# Designing a minibinder for a Chloroflexota retroviral aspartyl protease

The target is a retroviral aspartyl protease from Chloroflexota.

Target sequence: MGTVYQTIEVGSLQGGAMIELETIVDTGAADSVMPSGVLAELGILPVEEISCTLADGSTVDWGYGSAMIRIDGRQWPCPVIFGPDDLESYLLGATTLEIFKLTVDPVNNQLRPVTTSRLGWGGSV

Starting binder sequence: DEERERARSLAAVLEEGMRREGREGFEDILRVHLRAYRRALRSAPSEERRRAIRQSPYARELRAALGDKEDRYVLGERQ

The two are predicted to dock like this:
Amino acid sequence: MGTVYQTIEVGSLQGGAMIELETIVDTGAADSVMPSGVLAELGILPVEEISCTLADGSTVDWGYGSAMIRIDGRQWPCPVIFGPDDLESYLLGATTLEIFKLTVDPVNNQLRPVTTSRLGWGGSV
Amino acid sequence: DEERERARSLAAVLEEGMRREGREGFEDILRVHLRAYRRALRSAPSEERRRAIRQSPYARELRAALGDKEDRYVLGERQ
Repeated sequence: MGTVYQTIEVGSLQGGAMIELETIVDTGAADSVMPSGVLAELGILPVEEISCTLADGSTVDWGYGSAMIRIDGRQWPCPVIFGPDDLESYLLGATTLEIFKLTVDPVNNQLRPVTTSRLGWGGSV
Repeated sequence: DEERERARSLAAVLEEGMRREGREGFEDILRVHLRAYRRALRSAPSEERRRAIRQSPYARELRAALGDKEDRYVLGERQ
């Protein structure tokens, strides 16, 4: 399976201009990660700090807050982690995918809408 | 002018989203937000930090957007 990229727009919950970012979809990450400087320039400030476990097992305390994210013409507030300013890859995490009802299509290396029936997963209730 | 545009609350943004997605779509999205809030509580390193998260402006706005206890019951907060 190759890397899945998704272009998104990010902006403040208070309105104003949005910027376009290319993200890497990472279903192993619970929350999306964006550079702190980019978020601050948009007026998006952290509301609390949380402990994050990095891939090497170490932990850091990063900011946590909300940003307006737009994908394919739909927009929602989403939680974001305030990553370092030198972050090389912007991550689109599982929570954001769930908010937009998107899942990974591993055959085409892209996101696609989650198929949902009125009966839900498994055909009950 | 700028402050008027920047005065839009999270509740207003979520209300606009409800009009776009409909009741069932909006409730699904609120459940995801509630799950993220609960995860933040679990990731807190101490009870003091958990208390701070519960009392944060983010938690206050999320609860206001979700409404009263009936909305909490619908979203599964009563367990």

Every structure and binding outcome here is computed, and none is measured.

## The surface around target Trp76 and Glu98

What is the expected outcome of Val32Leu/Ser43Ala/Ile53Leu in the starting binder? Val32 rests against target Glu98 and Ile99, Ile53 meets target Glu48, and Ser43 has no steady partner.

Result: Predicted binding improves greatly, and this mutant becomes the parent sequence. Leu32 and Leu53 keep the same partners, while Ala43 packs against target Ile50 and forms a backbone-to-backbone hydrogen bond with target Ser51. The pose shifts, so the gain may reflect a better overall fit.

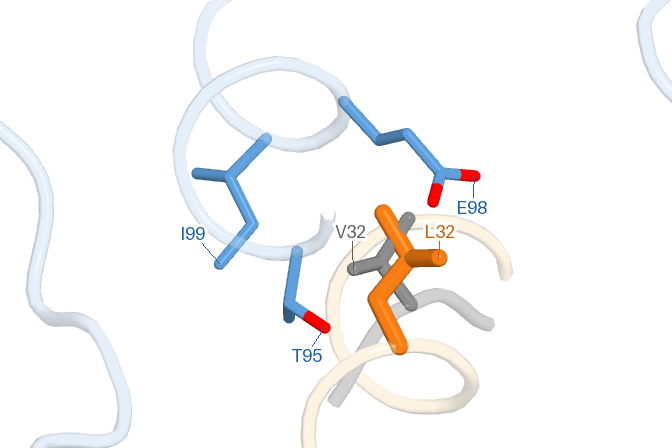
Val32Leu, with the old side chain gray, the new one orange, and target Thr95, Glu98 and Ile99 blue. Each close-up shows one of several predicted models, with close polar atoms joined by dashes; the description keeps to bonds found in a majority of the models.

Gain, loss or no change from Val13Ala/His33Asn? Val13 contacts target Met68 and Pro77. His33 lies along target Pro77, Cys78 and Pro79, hydrogen-bonding to the Pro77 backbone.

Result: A large predicted loss, with no reliable model of the complex. The smaller side chains probably give up close packing, though their effects cannot be separated.

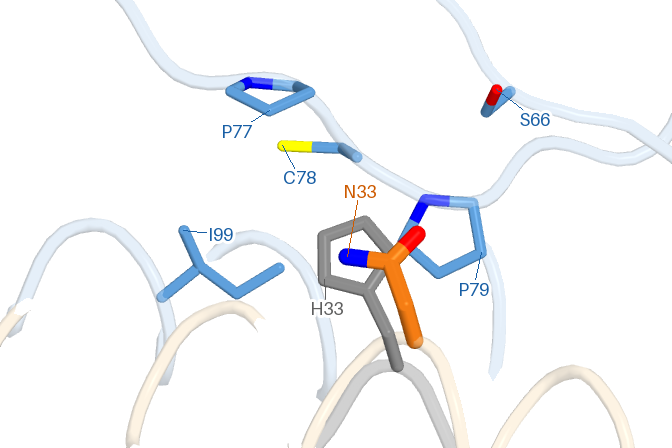
His33Asn overlaid on the parent pose, with target Ser66, Pro77, Cys78, Pro79 and Ile99.

What consequence does Glu21Arg have for predicted binding? Glu21 lies against target Arg74 and Trp76.

Result: Predicted binding becomes much weaker, and the binder's placement is uncertain. A positive charge beside target Arg74 probably causes repulsion.

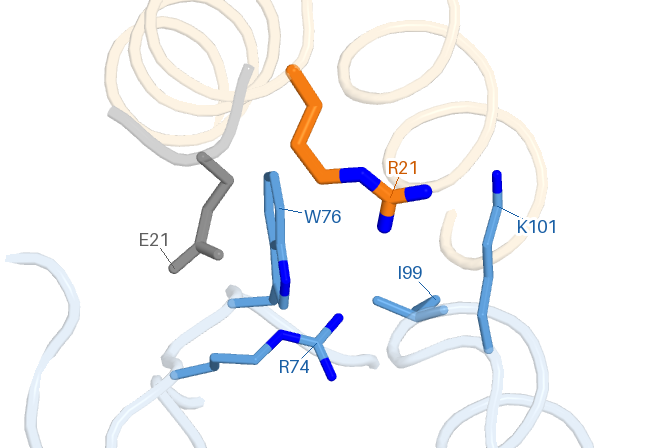
Glu21Arg overlaid on the parent pose, near target Arg74 and Trp76.

Is Arg20Val predicted to bind less or more avidly than the parent sequence? Arg20 only grazes target Gln75.

Result: Less avidly, by prediction. Val20 has no steady partner, binder Met18 and Arg23 lose their packing against target Trp76, and binder Glu21 no longer rests on target Arg74. Valine's branched side chain suits helices poorly and may disturb these neighbours.

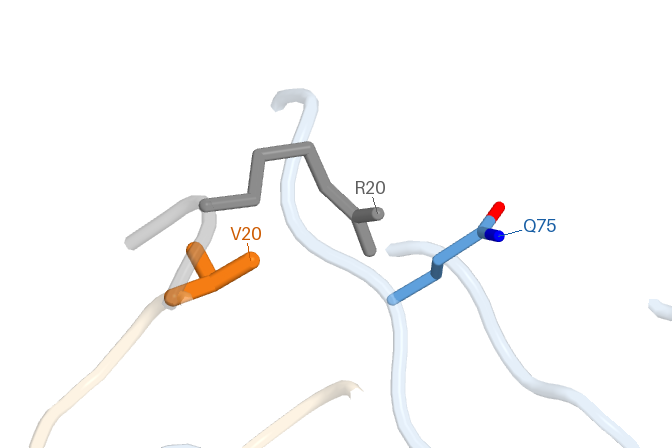
Arg20Val beside target Gln75.

Would Arg35Pro be expected to bind less well than the parent sequence? Arg35, in the binder's second helix, forms a salt bridge with target Glu98.

Result: Yes, it is predicted to bind far less well, and no dependable pose emerges. Proline cannot make the salt bridge and probably distorts the helix too.

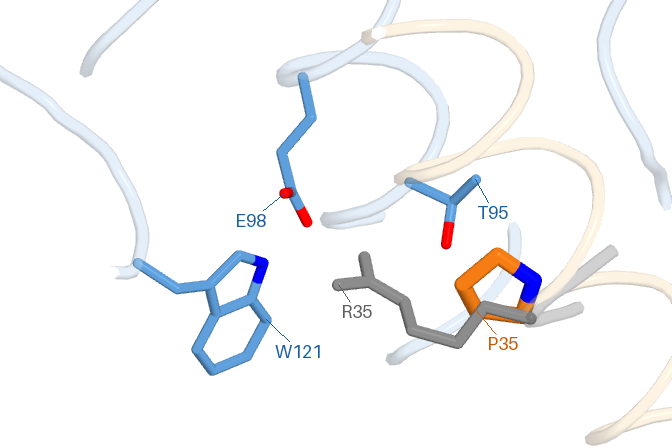
Arg35Pro overlaid on the parent pose, with target Thr95, Glu98 and Trp121.

How is Gly25Ala expected to compare with the parent sequence? Gly25, also in the second helix, has no consistent target contact.

Result: Predicted binding improves, and the mutation is kept. Ala25 brushes target Trp76. Elsewhere, binder Glu21 gains a hydrogen bond to that tryptophan, binder Asp28 a salt bridge with target Lys101, and binder Leu10 a contact with target Leu13. Alanine may steady the helix. The packing lost with Arg20Val disappears here too, so that loss alone cannot explain the valine result.

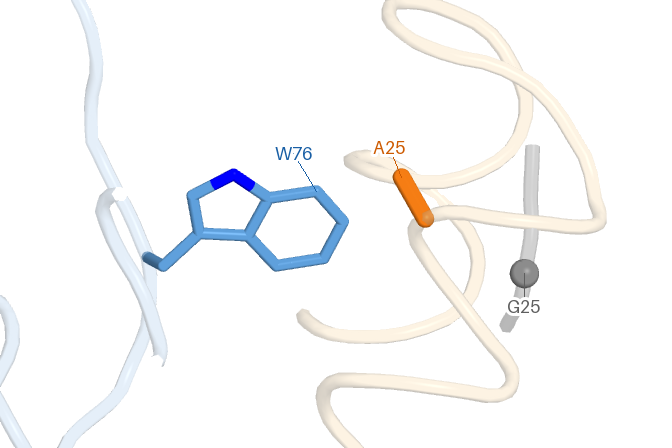
Gly25Ala beside target Trp76.

Is Leu32Ala a gain, a loss or neither? Leu32 sits against target Glu98 and Ile99.

Result: A large predicted loss. Ala32 reaches only target Ile99, and binder Tyr58 loses its hydrogen bond to target Tyr64. A methyl group seems too small to fill this site.

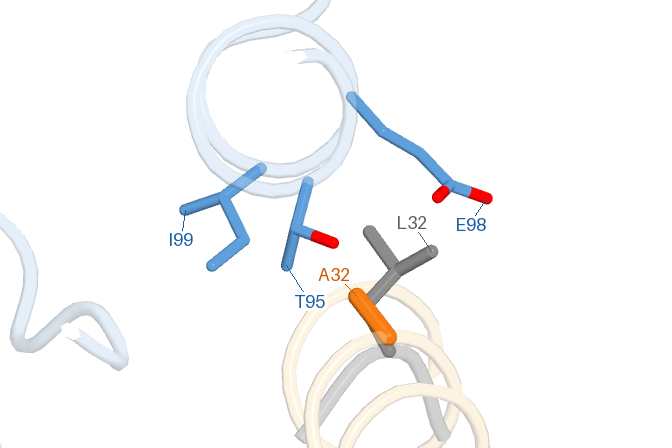
Leu32Ala with target Thr95, Glu98 and Ile99.

## The target's Gln14 loop and Glu48 strand

What does Arg8Trp/Leu32Asp/Tyr37Asp do to predicted binding? Arg8 packs and hydrogen-bonds with target Leu13 and Gln14, Leu32 covers target Glu98 and Ile99, and Tyr37 skims target Tyr64.

Result: Modelled binding becomes much weaker, with no trustworthy pose. Asp32 is a plausible cause, replacing hydrophobic packing with a negative charge beside target Glu98, but any of the three could contribute.

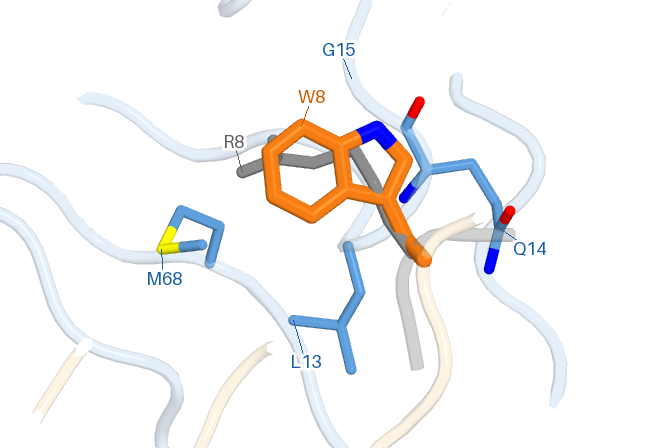
Arg8Trp overlaid on the parent pose, with target Leu13, Gln14, Gly15 and Met68.

Is Arg8Lys expected to bind less or more avidly than the parent sequence? Arg8, in a binder loop, touches target Leu13 and Gln14 and hydrogen-bonds to both.

Result: About equally avidly in the prediction, so Arg8 stays. Lys8 gives up target Leu13 but keeps its packing and backbone hydrogen bond with target Gln14, suggesting that arginine's extra contacts matter little.

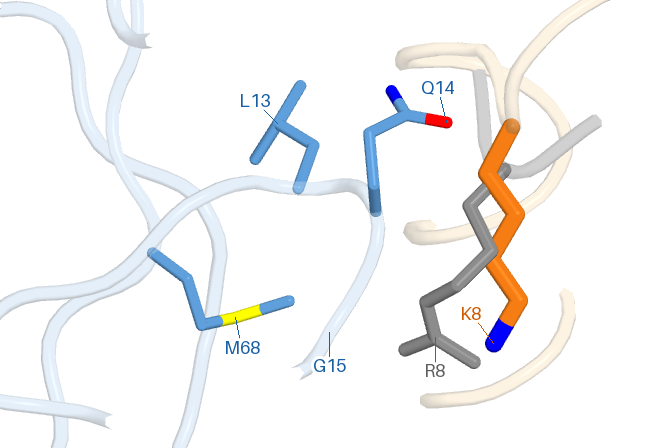
Arg8Lys near target Leu13 and Gln14.

Would Arg49Lys be expected to bind less well than the parent sequence? Arg49, in the third helix, forms salt bridges with target Glu48 and Glu49.

Result: No, it is predicted to bind better, and it becomes the parent sequence. Lys49 keeps both salt bridges and also packs against both glutamates. Its slimmer tip may let it settle closer to this acidic strand.

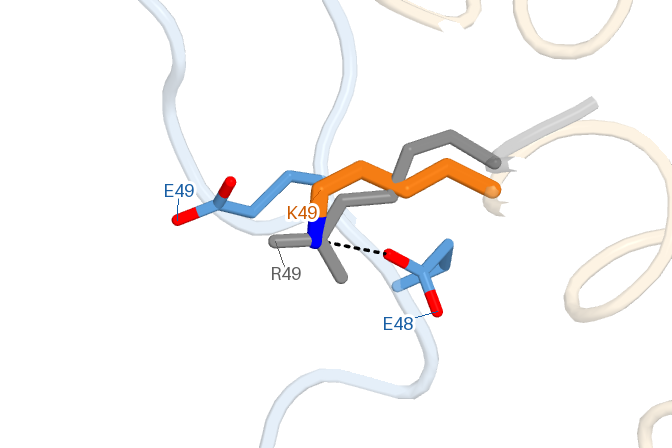
Arg49Lys with target Glu48 and Glu49.

What outcome is expected from Leu53Ile, which restores the starting residue? Leu53 leans on target Glu48.

Result: Predicted binding is greatly impaired. Ile53 still meets target Glu48, now joined by binder Ala52, while binder Lys49 loses its packing against target Glu49. These small changes hardly explain so large a drop, though isoleucine's branching near the backbone may fit the helix poorly.

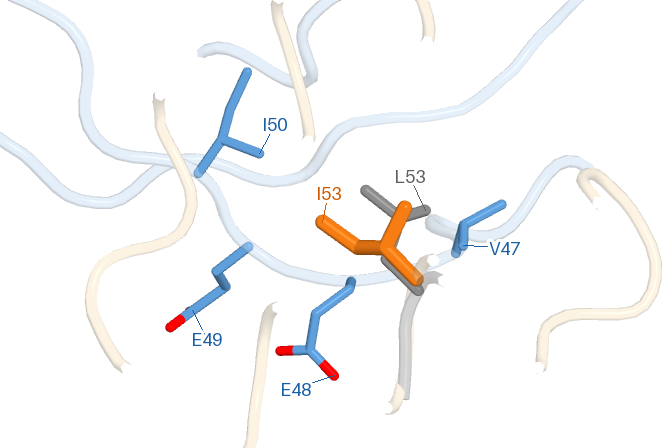
Leu53Ile with target Val47, Glu48, Glu49 and Ile50.

## The centre and flanks of the interface

Gain, loss or no change from Arg8Lys/Ala25Ile/Ala43Ser? Arg8 contacts target Gln14, Ala25 lightly touches target Trp76, and Ala43 meets target Ile50 and Ser51.

Result: A predicted loss. Lys8 and Ser43 keep their backbone hydrogen bonds but lose their packing. Ile25 presses against target Trp76, and binder Glu21 loses its hydrogen bond to that ring. Since Arg8Lys alone is roughly neutral, crowding at 25 or lost packing at 43 is the likelier cause.

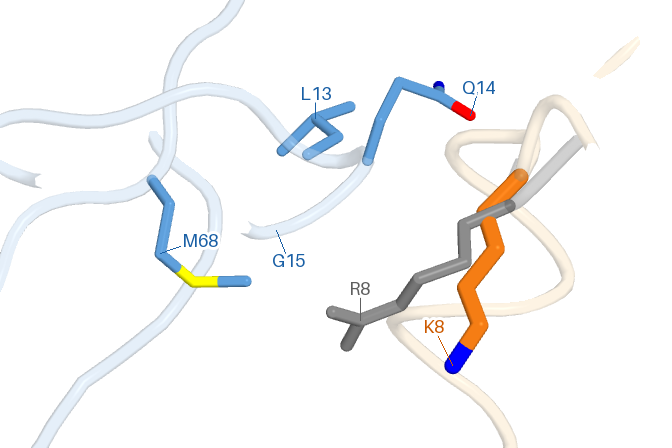
Arg8Lys in the triple mutant, near target Leu13 and Gln14.

How does Phe26Arg/Leu53Met affect predicted binding? Phe26 grazes target Trp76, and Leu53 rests on target Glu48.

Result: Computed binding becomes much weaker. Arg26 also grazes target Trp76, while Met53 only brushes target Glu48 and Ile50. Binder Tyr37 gains contacts with target Glu48, but binder Ala40 and Pro45 lose their packing against target Tyr64 and Ile50, respectively, and binder Ala43 loses its hydrogen bond to target Ser51. Either mutation may unseat this stretch.

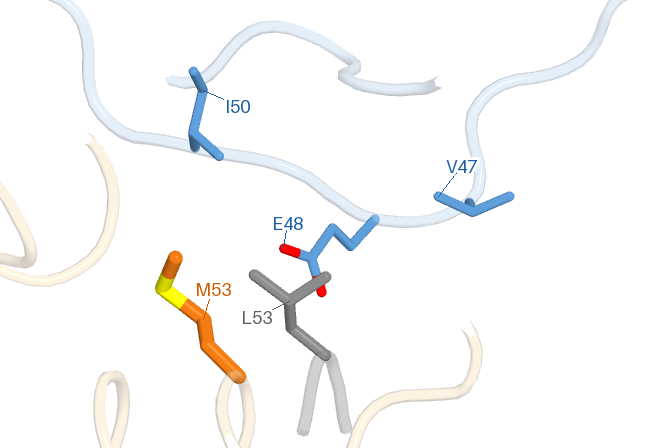
Leu53Met with target Val47, Glu48 and Ile50.

Is Gly17Phe/Glu21Trp/Arg35His predicted to bind less or more avidly than the parent sequence? Gly17 just reaches target Trp76. Glu21 packs and hydrogen-bonds with that ring and pairs with target Arg74, while Arg35 pairs with target Glu98.

Result: Far less avidly, by prediction, with no reliable placement. Removing two salt bridges and crowding target Trp76 with large rings could both contribute.

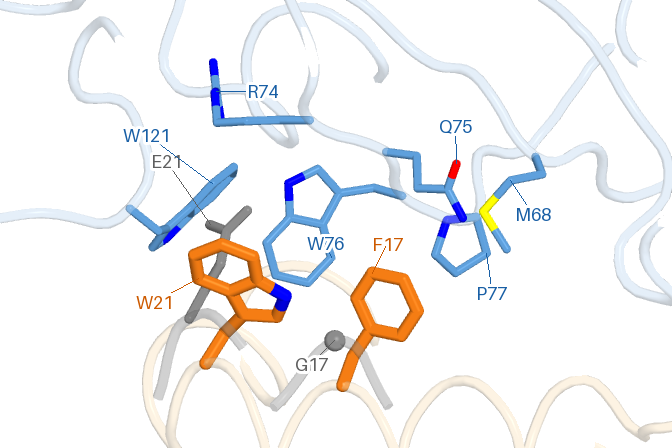
Gly17Phe/Glu21Trp overlaid on the parent pose, near target Arg74, Gln75, Trp76 and Pro77.

Is Ala43Leu predicted to bind less well than the parent sequence? Ala43 packs against target Ile50 and shares a backbone hydrogen bond with target Ser51.

Result: No, it is expected to bind about as well, and Ala43 stays. Leu43 makes the same contacts, so the extra bulk appears to add little.

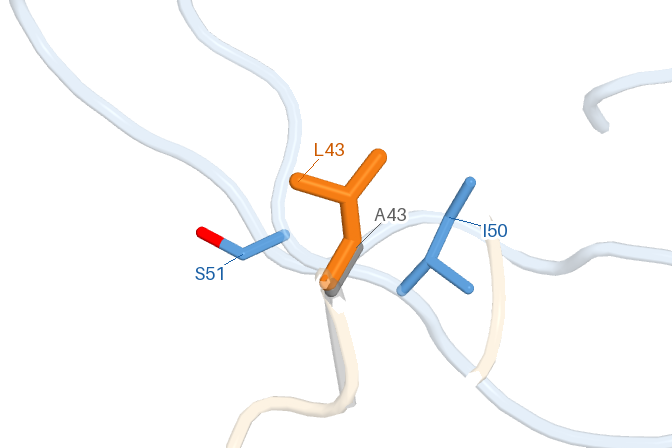
Ala43Leu with target Ile50 and Ser51.

What is the expected outcome of Ser9Gly/Ala52Arg? Ser9, in a loop, has no steady partner, and Ala52, in the third helix, skims target Glu48.

Result: Predicted binding improves, and both mutations are kept. Gly9 brushes target Gln14. Arg52 takes over the salt bridge to target Glu48 from binder Lys49, which still pairs with target Glu49 but no longer packs against it. Giving each glutamate its own partner may help, although Gly9 could also contribute.

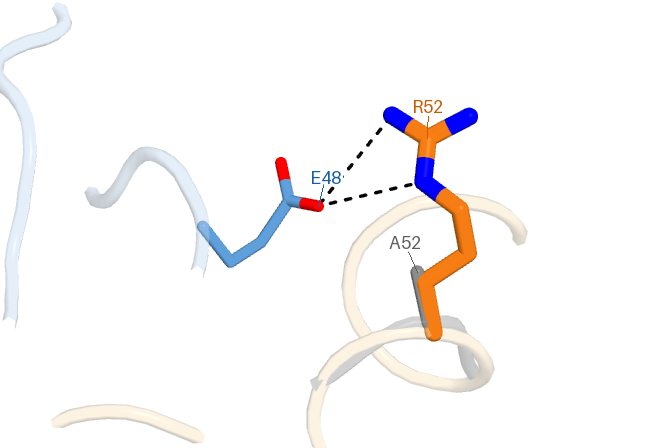
Ala52Arg beside target Glu48.

Is Met18Ala/Asp28Arg/Tyr58Gln a gain, a loss or neither? Met18 grazes target Trp76, and Asp28 pairs with target Lys101. Tyr58 lies against target Val47 and Tyr64, hydrogen-bonding to the latter.

Result: A predicted loss. Ala18 still grazes target Trp76. Arg28 hydrogen-bonds to the backbone of target Glu98 and Ile99 but sits near the positive target Arg74 and Lys101. Gln58 keeps target Val47 and trades target Tyr64 for a hydrogen bond to target Ser66. Repulsion and lost aromatic packing may outweigh the new bonds.

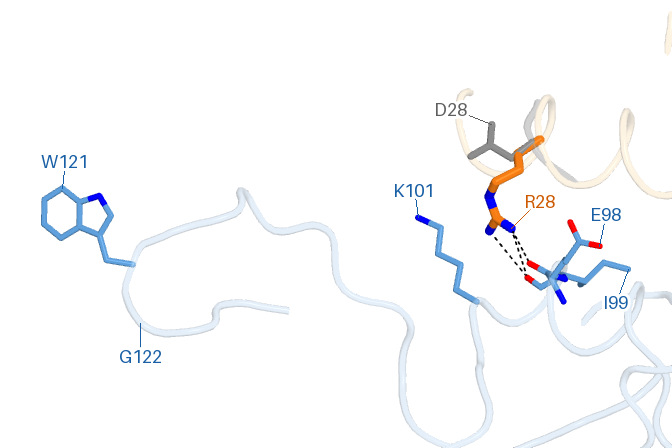
Asp28Arg near target Glu98, Ile99 and Lys101.

## The whole interface

The best design carries Ser9Gly/Gly25Ala/Val32Leu/Ser43Ala/Arg49Lys/Ala52Arg/Ile53Leu. It is predicted to bind far better than the starting binder, through a confidently modelled interface.

Final binder sequence: DEERERARGLAAVLEEGMRREGREAFEDILRLHLRAYRRALRAAPSEEKRRRLRQSPYARELRAALGDKEDRYVLGERQ

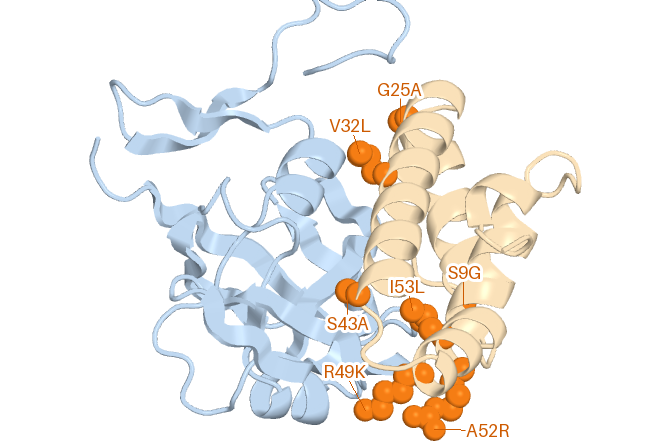
The final complex, with the target pale blue, the binder pale orange and side chains changed from the start as orange spheres.

The predictions favor a closely packed centre, with binder Leu10, Val13, Leu14, Ile29 and His33 covering target Trp76 and Pro77, although none of these is tested alone. Leucine is the preferred residue among those tried at binder position 32, against target Glu98 and Ile99, and at 53, against target Glu48. Alanine suits position 25, position 43 accepts alanine or leucine, and position 8 accepts arginine or lysine.

Around this centre the predictions favor complementary charges: binder Glu21 and Asp28 facing target Arg74 and Lys101, and binder Arg35, Lys49 and Arg52 facing target Glu98, Glu49 and Glu48. They argue against a positive charge at binder position 21, proline at 35, a small residue at 32, valine at 20 and isoleucine at 53. With less certainty, because the mutations come in groups, they also discourage bulk at 17 or 25, a positive charge at 28, and losing the rings of binder His33 and Tyr58.